A patch rich in arginine poses an awkward chemical problem. Its long, flexible side chains carry positive charge and are well solvated in water, so a binder has to repay the cost of covering them. The patch here belongs to a ferric uptake regulator family protein from Bacteriovoracales, and the binder is a helical miniprotein of 90 residues. Every structure and outcome below is computed, with effects judged from a predicted interface and never measured.

Target sequence: MSRVQDLIEILKSRGLRITQARQGVAAVLVVSEEHPLTPEEIFQSIKKSDEFQCDQASVYRTLSSFEELGIVKKSIFQGEAARYSLCGCAEHGDDHDHHHHHEHYFKCNRCNKIEPLDGCFLSKKEEELKKAGYTGLKHHIEITGICPSCS

Starting binder: SKKKAIFLKDGLKDLLAHVEYSGDDTESVEREHKNVMKDFKDEGIDASGIKKDFEKFLKRLKKAKKESKKALEKLREAGKKMVEAMIAAQ

Here is the predicted structure of the unmutated complex.
Amino acid sequence: MSRVQDLIEILKSRGLRITQARQGVAAVLVVSEEHPLTPEEIFQSIKKSDEFQCDQASVYRTLSSFEELGIVKKSIFQGEAARYSLCGCAEHGDDHDHHHHHEHYFKCNRCNKIEPLDGCFLSKKEEELKKAGYTGLKHHIEITGICPSCS
Amino acid sequence: SKKKAIFLKDGLKDLLAHVEYSGDDTESVEREHKNVMKDFKDEGIDASGIKKDFEKFLKRLKKAKKESKKALEKLREAGKKMVEAMIAAQ
């Protein structure tokens, strides 16, 4: 089965509608792989392909539904629309939190390239909070600037 | 059944998203209404009451869009006349 068909089977198993919009969004995200996209970019890609009929509201609704199901993850950049990509955690089962990939991003202000950042430079502070009894900790870190290619 | 209730709710949430977020694109709202009602029928869900109520809403929505467009046209024409008078006074 194709990767898109795997996603459609998840929808079917949950009793959800199989719509043109959901198929179009799934197809775009599979092709885009690790590059997170805004809802508008996804919508324009669906329109350009002309394979699936879709309107803008359906893209937003689909992304919300896919996020709820764990199919996509949402990446937020200050002052910009949220971006979405397929969730690697869904592919690897239910392993949580200690991966930290996709929570930390560098974004180039010239070419708009987005690169995930490795490392848990906040990990020491998180451990201090955990030892103090805090639970459910989350953080998002956005670093912007000029990538080496654009310097 | 439980699956039918989930399917119905899913379709209604899709309609809600179009009502809230389509802006002035009344055609997209109408398309989604038709698609959702077709899917309900194919799934064996009797949604005739929902269909009737939503058709009344669509009629009102289209009327409101037409009236708003006419009002904007009037304001733009008045604005044009105002600026033309300003130019002529120079």

On the target, a loop running through Gly15, Leu16 and Arg17 joins helical residues Arg22, Ala57, Ser58 and Arg61 to form the site, with Asp55 on another loop. The binder meets it with its first two helices. Each round alters the reference, meaning the best design so far, which is initially the starting binder.

The first round changes Lys2 to Ser in helix 1 and Leu75 to Met in helix 4. Neither original residue has steady contact with the target. The design ranks far better, and both changes enter the reference. The new side chains make no steady contact either, though binder Lys3 now rests against target Gly15. The contacts do little to explain so large a gain, and the credit cannot be divided.

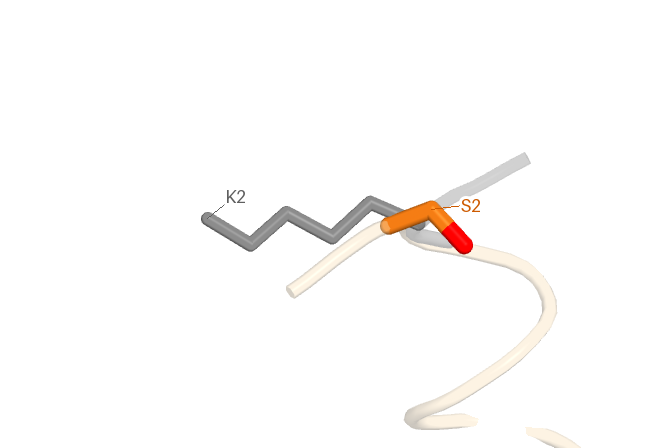
Lys2 to Ser, with the old side chain gray and the new one orange; target residues, blue in these close-ups, are too distant to appear here. Dashes in these pictures mark polar contacts in a single prediction; the text follows the consensus of the predictions, so the two can differ.

Round two changes Arg31 to Asp and Asn35 to Gly in helix 2, where the original residues graze target Asp55 and Arg17, respectively. The modelled interaction gets much weaker. Asp31 has no steady contact, while Gly35 still grazes Arg17. An acid near Asp55 may be repelled, and glycine may loosen the helix, but the pair does not separate these effects.

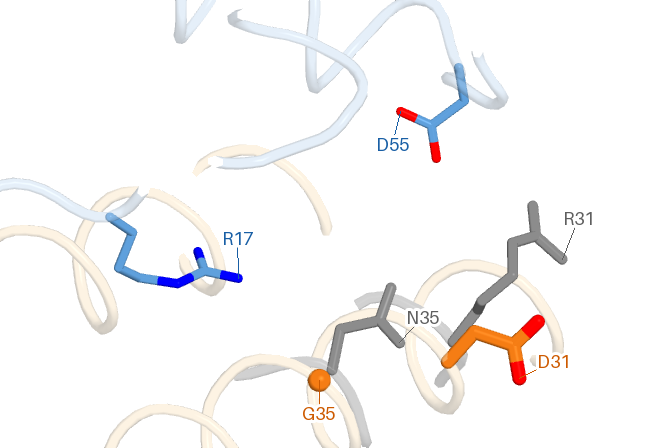
Arg31 to Asp and Asn35 to Gly, with target Arg17 and Asp55.

Next come Asp10 to Gln and Val36 to Gln. Asp10, in helix 1, lies against target Leu16, hydrogen bonds to the Arg17 backbone and forms salt bridges with Arg22 and Arg61; Val36, in helix 2, only brushes Arg17. This variant ranks far worse, with no reliable placement on the target. Neutral glutamine cannot form salt bridges, a likely cause, although the change at 36 may contribute.

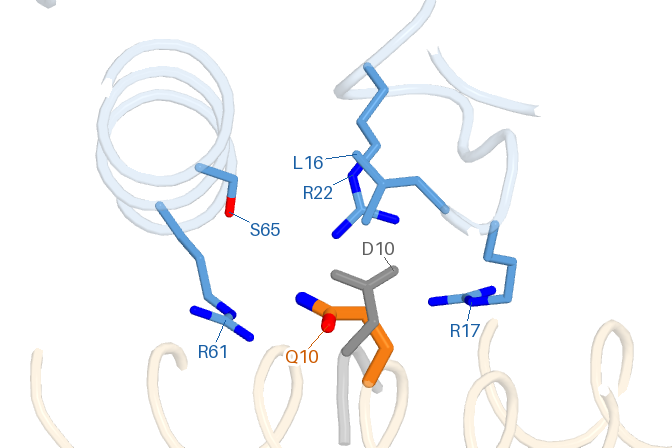
Asp10 to Gln among target Leu16, Arg17, Arg22 and Arg61.

Round four tries His18 to Lys and Val36 to Ile. His18, in helix 1, sits against target Asp55, Ala57 and Ser58, hydrogen bonding to Asp55 and Ser58, while Val36 lightly touches Arg17. The result is a much weaker modelled interaction. Lys18 forms a salt bridge with Asp55, Ile36 packs against Arg17, and binder Asp10 gains a backbone hydrogen bond with Arg61. However, the Ala57 and Ser58 contacts disappear, as does binder Glu32's salt bridge to Arg17. The new contacts apparently fail to repay those losses.

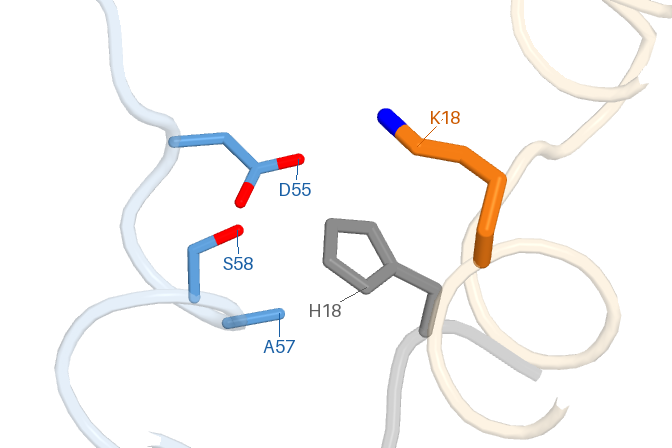
His18 to Lys beside target Asp55, Ala57 and Ser58.

In round five, Asp10 to Trp alone replaces the acid that bridges target Arg22 and Arg61. The design ranks far worse, and its position becomes uncertain. A bulky, neutral ring probably suits neither the space nor the charge here.

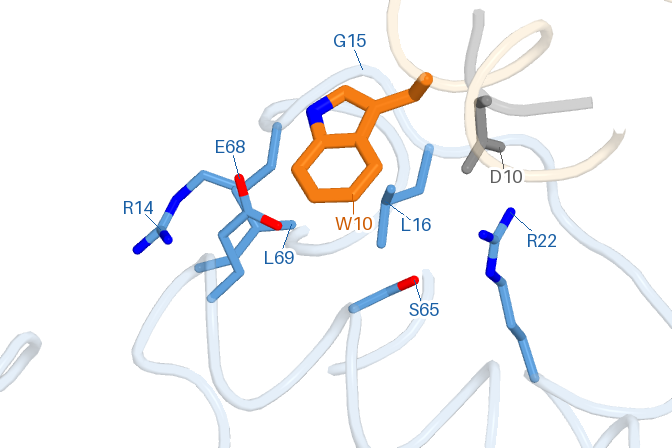
Asp10 to Trp near target Gly15, Leu16 and Arg22.

Glu27 to Asp shortens a helix 2 side chain that has no steady target contact. The ranking is essentially unchanged, so the reference keeps Glu27. Asp27 also stays clear of the target, and preserving the charge presumably leaves little to disturb.

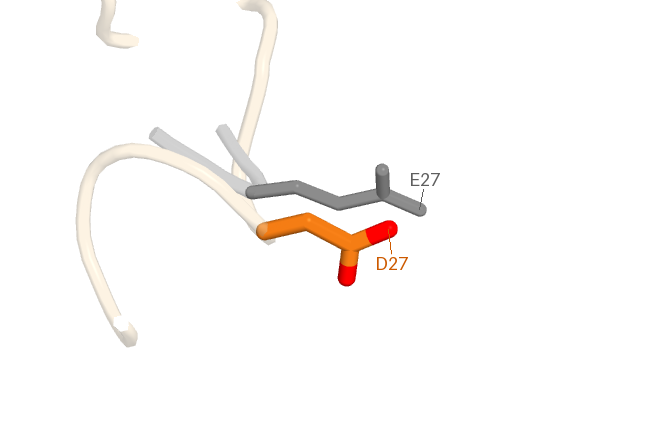
Glu27 to Asp, with no target residue near enough to draw.

Round seven combines Asp10 to Glu with Asp39 to Tyr. Both aspartates form salt bridges, Asp10 with target Arg22 and Arg61, and Asp39, from helix 2, with Arg17. The modelled interaction weakens sharply, and no dependable arrangement emerges. Glutamate retains the charge but reaches one carbon farther, which might spoil a close fit. Losing the acid at 39 could equally be responsible.

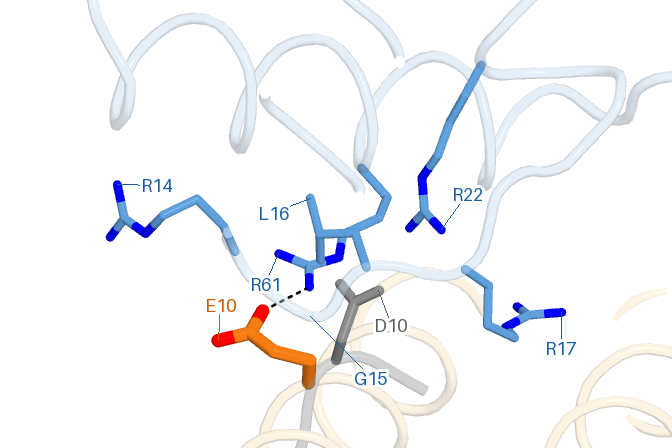
Asp10 to Glu with target Leu16, Arg17, Arg22 and Arg61.

Ile6 to Tyr and Val36 to Asp follow. Ile6, in helix 1, skims target Arg14, Gly15 and Leu16, and Val36 skims Arg17. Together they rank far worse, leaving the binder without a clear placement. Tyrosine may crowd the target loop, or aspartate, a poor helix former, may unsettle helix 2.

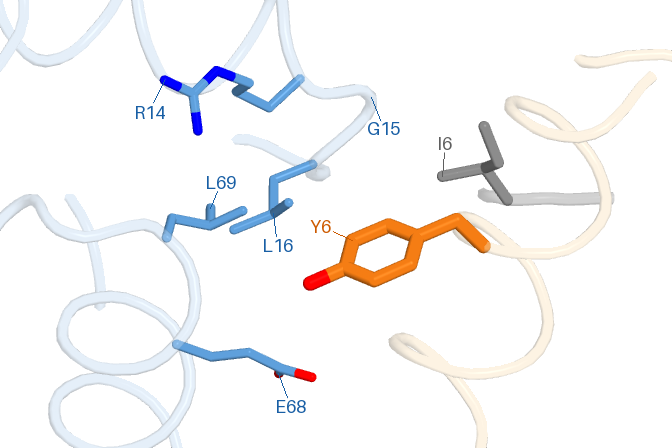
Ile6 to Tyr near target Arg14, Gly15 and Leu16.

Round nine changes only Asp14 to Asn. This helix 1 aspartate forms salt bridges with three target arginines, Arg17, Arg22 and Arg61. The modelled interaction becomes far weaker, and the complex is no longer predicted with confidence. Because asparagine is nearly the same size and shape, the comparison points strongly to a need for negative charge.

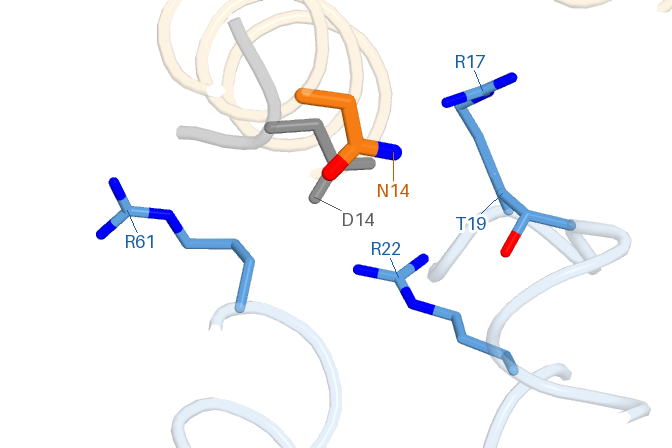
Asp14 to Asn amid target Arg17, Thr19, Arg22 and Arg61.

Lys3 to Glu reverses the charge of the residue resting on target Gly15. The design ranks about level with the reference, which retains Lys3. Glu3 makes no steady contact, suggesting that the Gly15 contact gained in round one is worth little by itself.

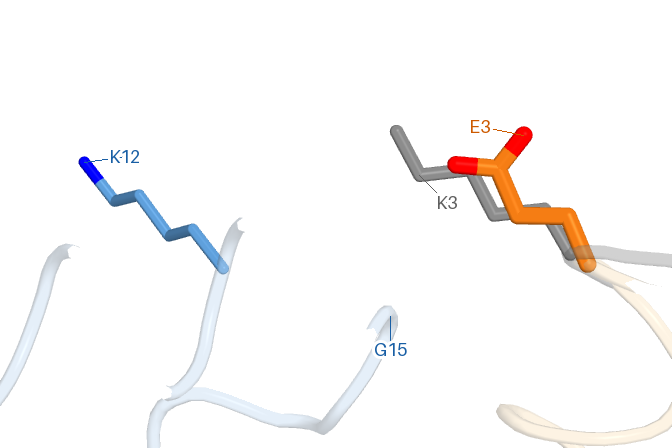
Lys3 to Glu near target Lys12 and Gly15.

Another charge reversal, Arg31 to Glu, replaces a side chain lightly touching target Asp55. It ranks far worse. Like Asp31 earlier, Glu31 has no steady contact, and this time no second change complicates the reading. Both results fit the loss of a favorable positive charge and repulsion from Asp55, a local exception on a largely basic site.

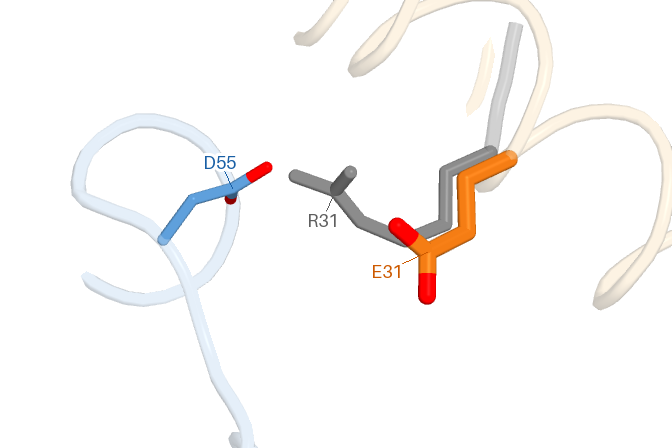
Arg31 to Glu and target Asp55.

Round twelve introduces Ser28 to His in helix 2, where serine just reaches target Asp55. The modelled interaction gets weaker. His28 packs against Asp55 and hydrogen bonds to it, and binder Asp10 adds a backbone hydrogen bond with Arg61, while binder His18 stops packing against Asp55. The larger ring may crowd this corner; evidently an added hydrogen bond does not guarantee a gain.

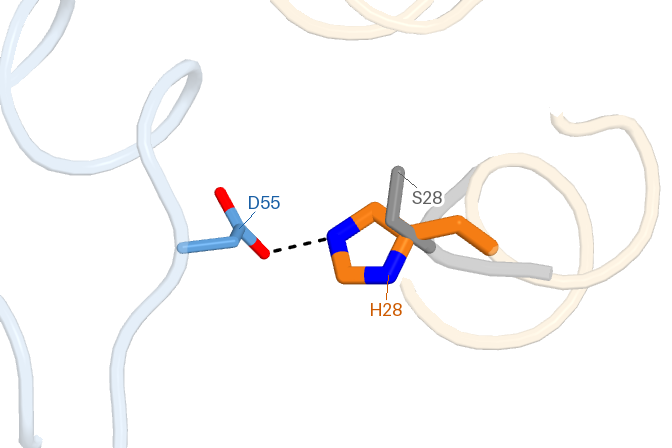
Ser28 to His beside target Asp55.

Asp14 to Leu and Asp39 to Glu then alter two acids, the first bridging target Arg17, Arg22 and Arg61 and the second bridging Arg17. The ranking drops steeply, with no trustworthy binding arrangement. Given round nine, removing the charge at 14 is probably sufficient, so little can be concluded about Glu39.

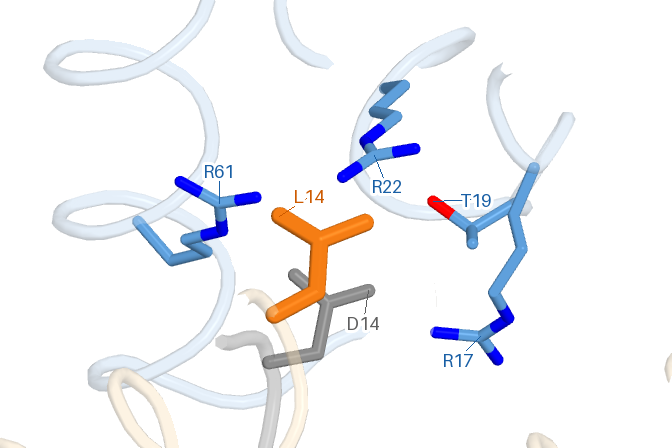
Asp14 to Leu, laid onto the earlier design's pose, with target Arg17, Arg22 and Arg61.

Round fourteen makes the change Ser28 to Ala, removing the hydroxyl from a residue at the fringe of target Asp55. The design ranks better and becomes the reference. Ala28 still only grazes Asp55, and binder His18 loses both its hydrogen bond and its packing with that residue. The contacts offer no clear explanation. Alanine favors helices and takes little room, which could account for both this gain and the poorer showing of histidine.

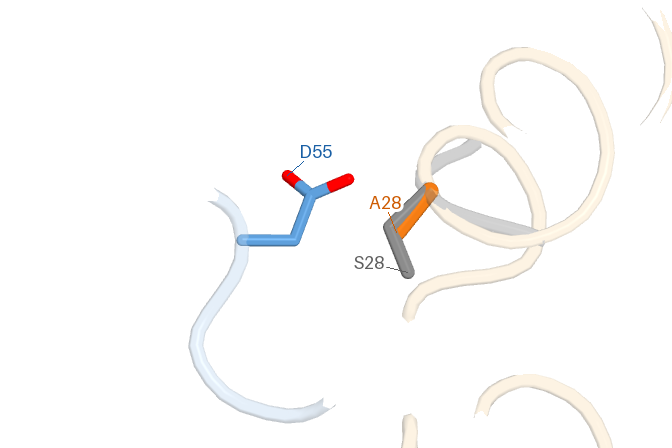
Ser28 to Ala next to target Asp55.

Phe7 to Val and His18 to Asn remove two rings from helix 1. Phe7 lies against target Leu16 and Arg17; His18 packs against Ala57 and Ser58 and hydrogen bonds to Ser58. The modelled interaction is much weaker. Val7 retains only Arg17, and Asn18 only the hydrogen bond. Binder Tyr21 and Asp39 gain packing against Ala57 and Arg17, respectively, but binder Glu32 and Val36 lose their Arg17 contacts, and binder Asp25 comes close to the like-charged Asp55. Reduced packing at either changed position could underlie this shift.

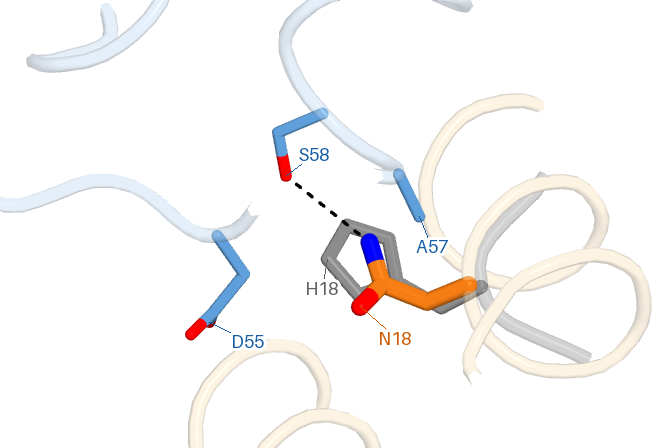
His18 to Asn with target Asp55, Ala57 and Ser58.

With Lys13 to Pro, the change falls on a helix 1 residue that lies along target Arg61. The variant ranks far worse and has no well-defined placement. Proline lacks a backbone amide hydrogen and probably distorts the helix between Asp10 and Asp14, so this says little about the need for lysine itself.

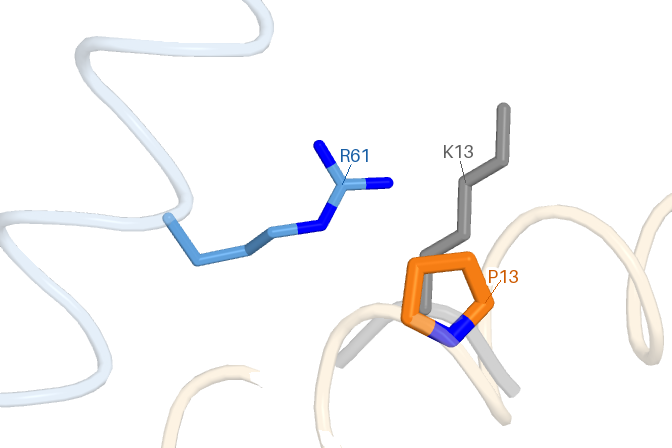
Lys13 to Pro beside target Arg61.

Round seventeen pairs Asp14 to Asn with Asn35 to Tyr, replacing the acid held among three target arginines and a residue brushing Arg17. The modelled interaction weakens greatly, and the binder's position is again uncertain. Asn14 already had this effect alone, and Tyr35 does not rescue it.

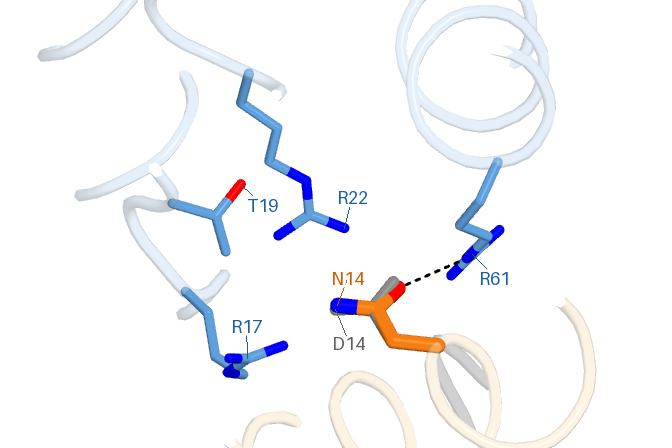
Asp14 to Asn with target Arg17, Thr19, Arg22 and Arg61.

The best design overall is the one from round fourteen, carrying Lys2 to Ser, Leu75 to Met and Ser28 to Ala. It ranks far better than the start, and its interface is confidently predicted.

Final binder: SSKKAIFLKDGLKDLLAHVEYSGDDTEAVEREHKNVMKDFKDEGIDASGIKKDFEKFLKRLKKAKKESKKALEKMREAGKKMVEAMIAAQ

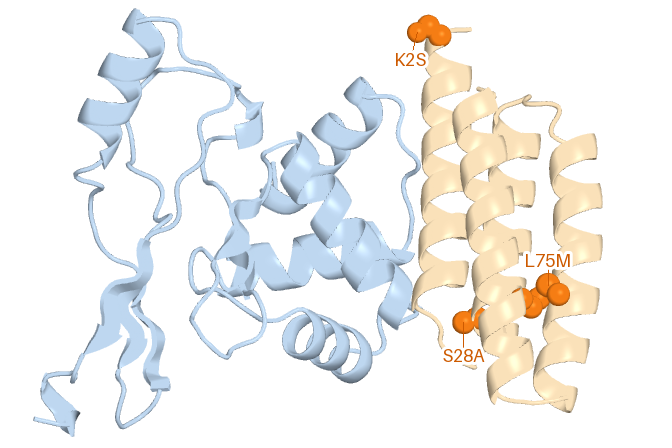
The final complex, with the target pale blue, the binder pale orange and the side chains that differ from the start as orange spheres.

The predictions favor a binder with two aspartates, Asp10 and Asp14, one turn apart on an unbroken helix and facing target Arg17, Arg22 and Arg61. Charge appears essential at 14, and no tested replacement at 10 holds up. Binder Glu32 and Asp39 add salt bridges to Arg17, although neither is tested alone. Around this charged center, the predictions favor keeping binder Phe7 against target Leu16 and Arg17, His18 against Ala57 and Ser58, and modest nonpolar side chains at 6 and 36, though that evidence comes from paired changes. Near target Asp55 they favor a small alanine at 28 and arginine at 31, which forms a salt bridge with it in the final model. Binder positions 3 and 27 tolerate the changes tried. The things to avoid are a neutral residue in place of either central aspartate, an acid at 31, bulk at 28 and proline within helix 1.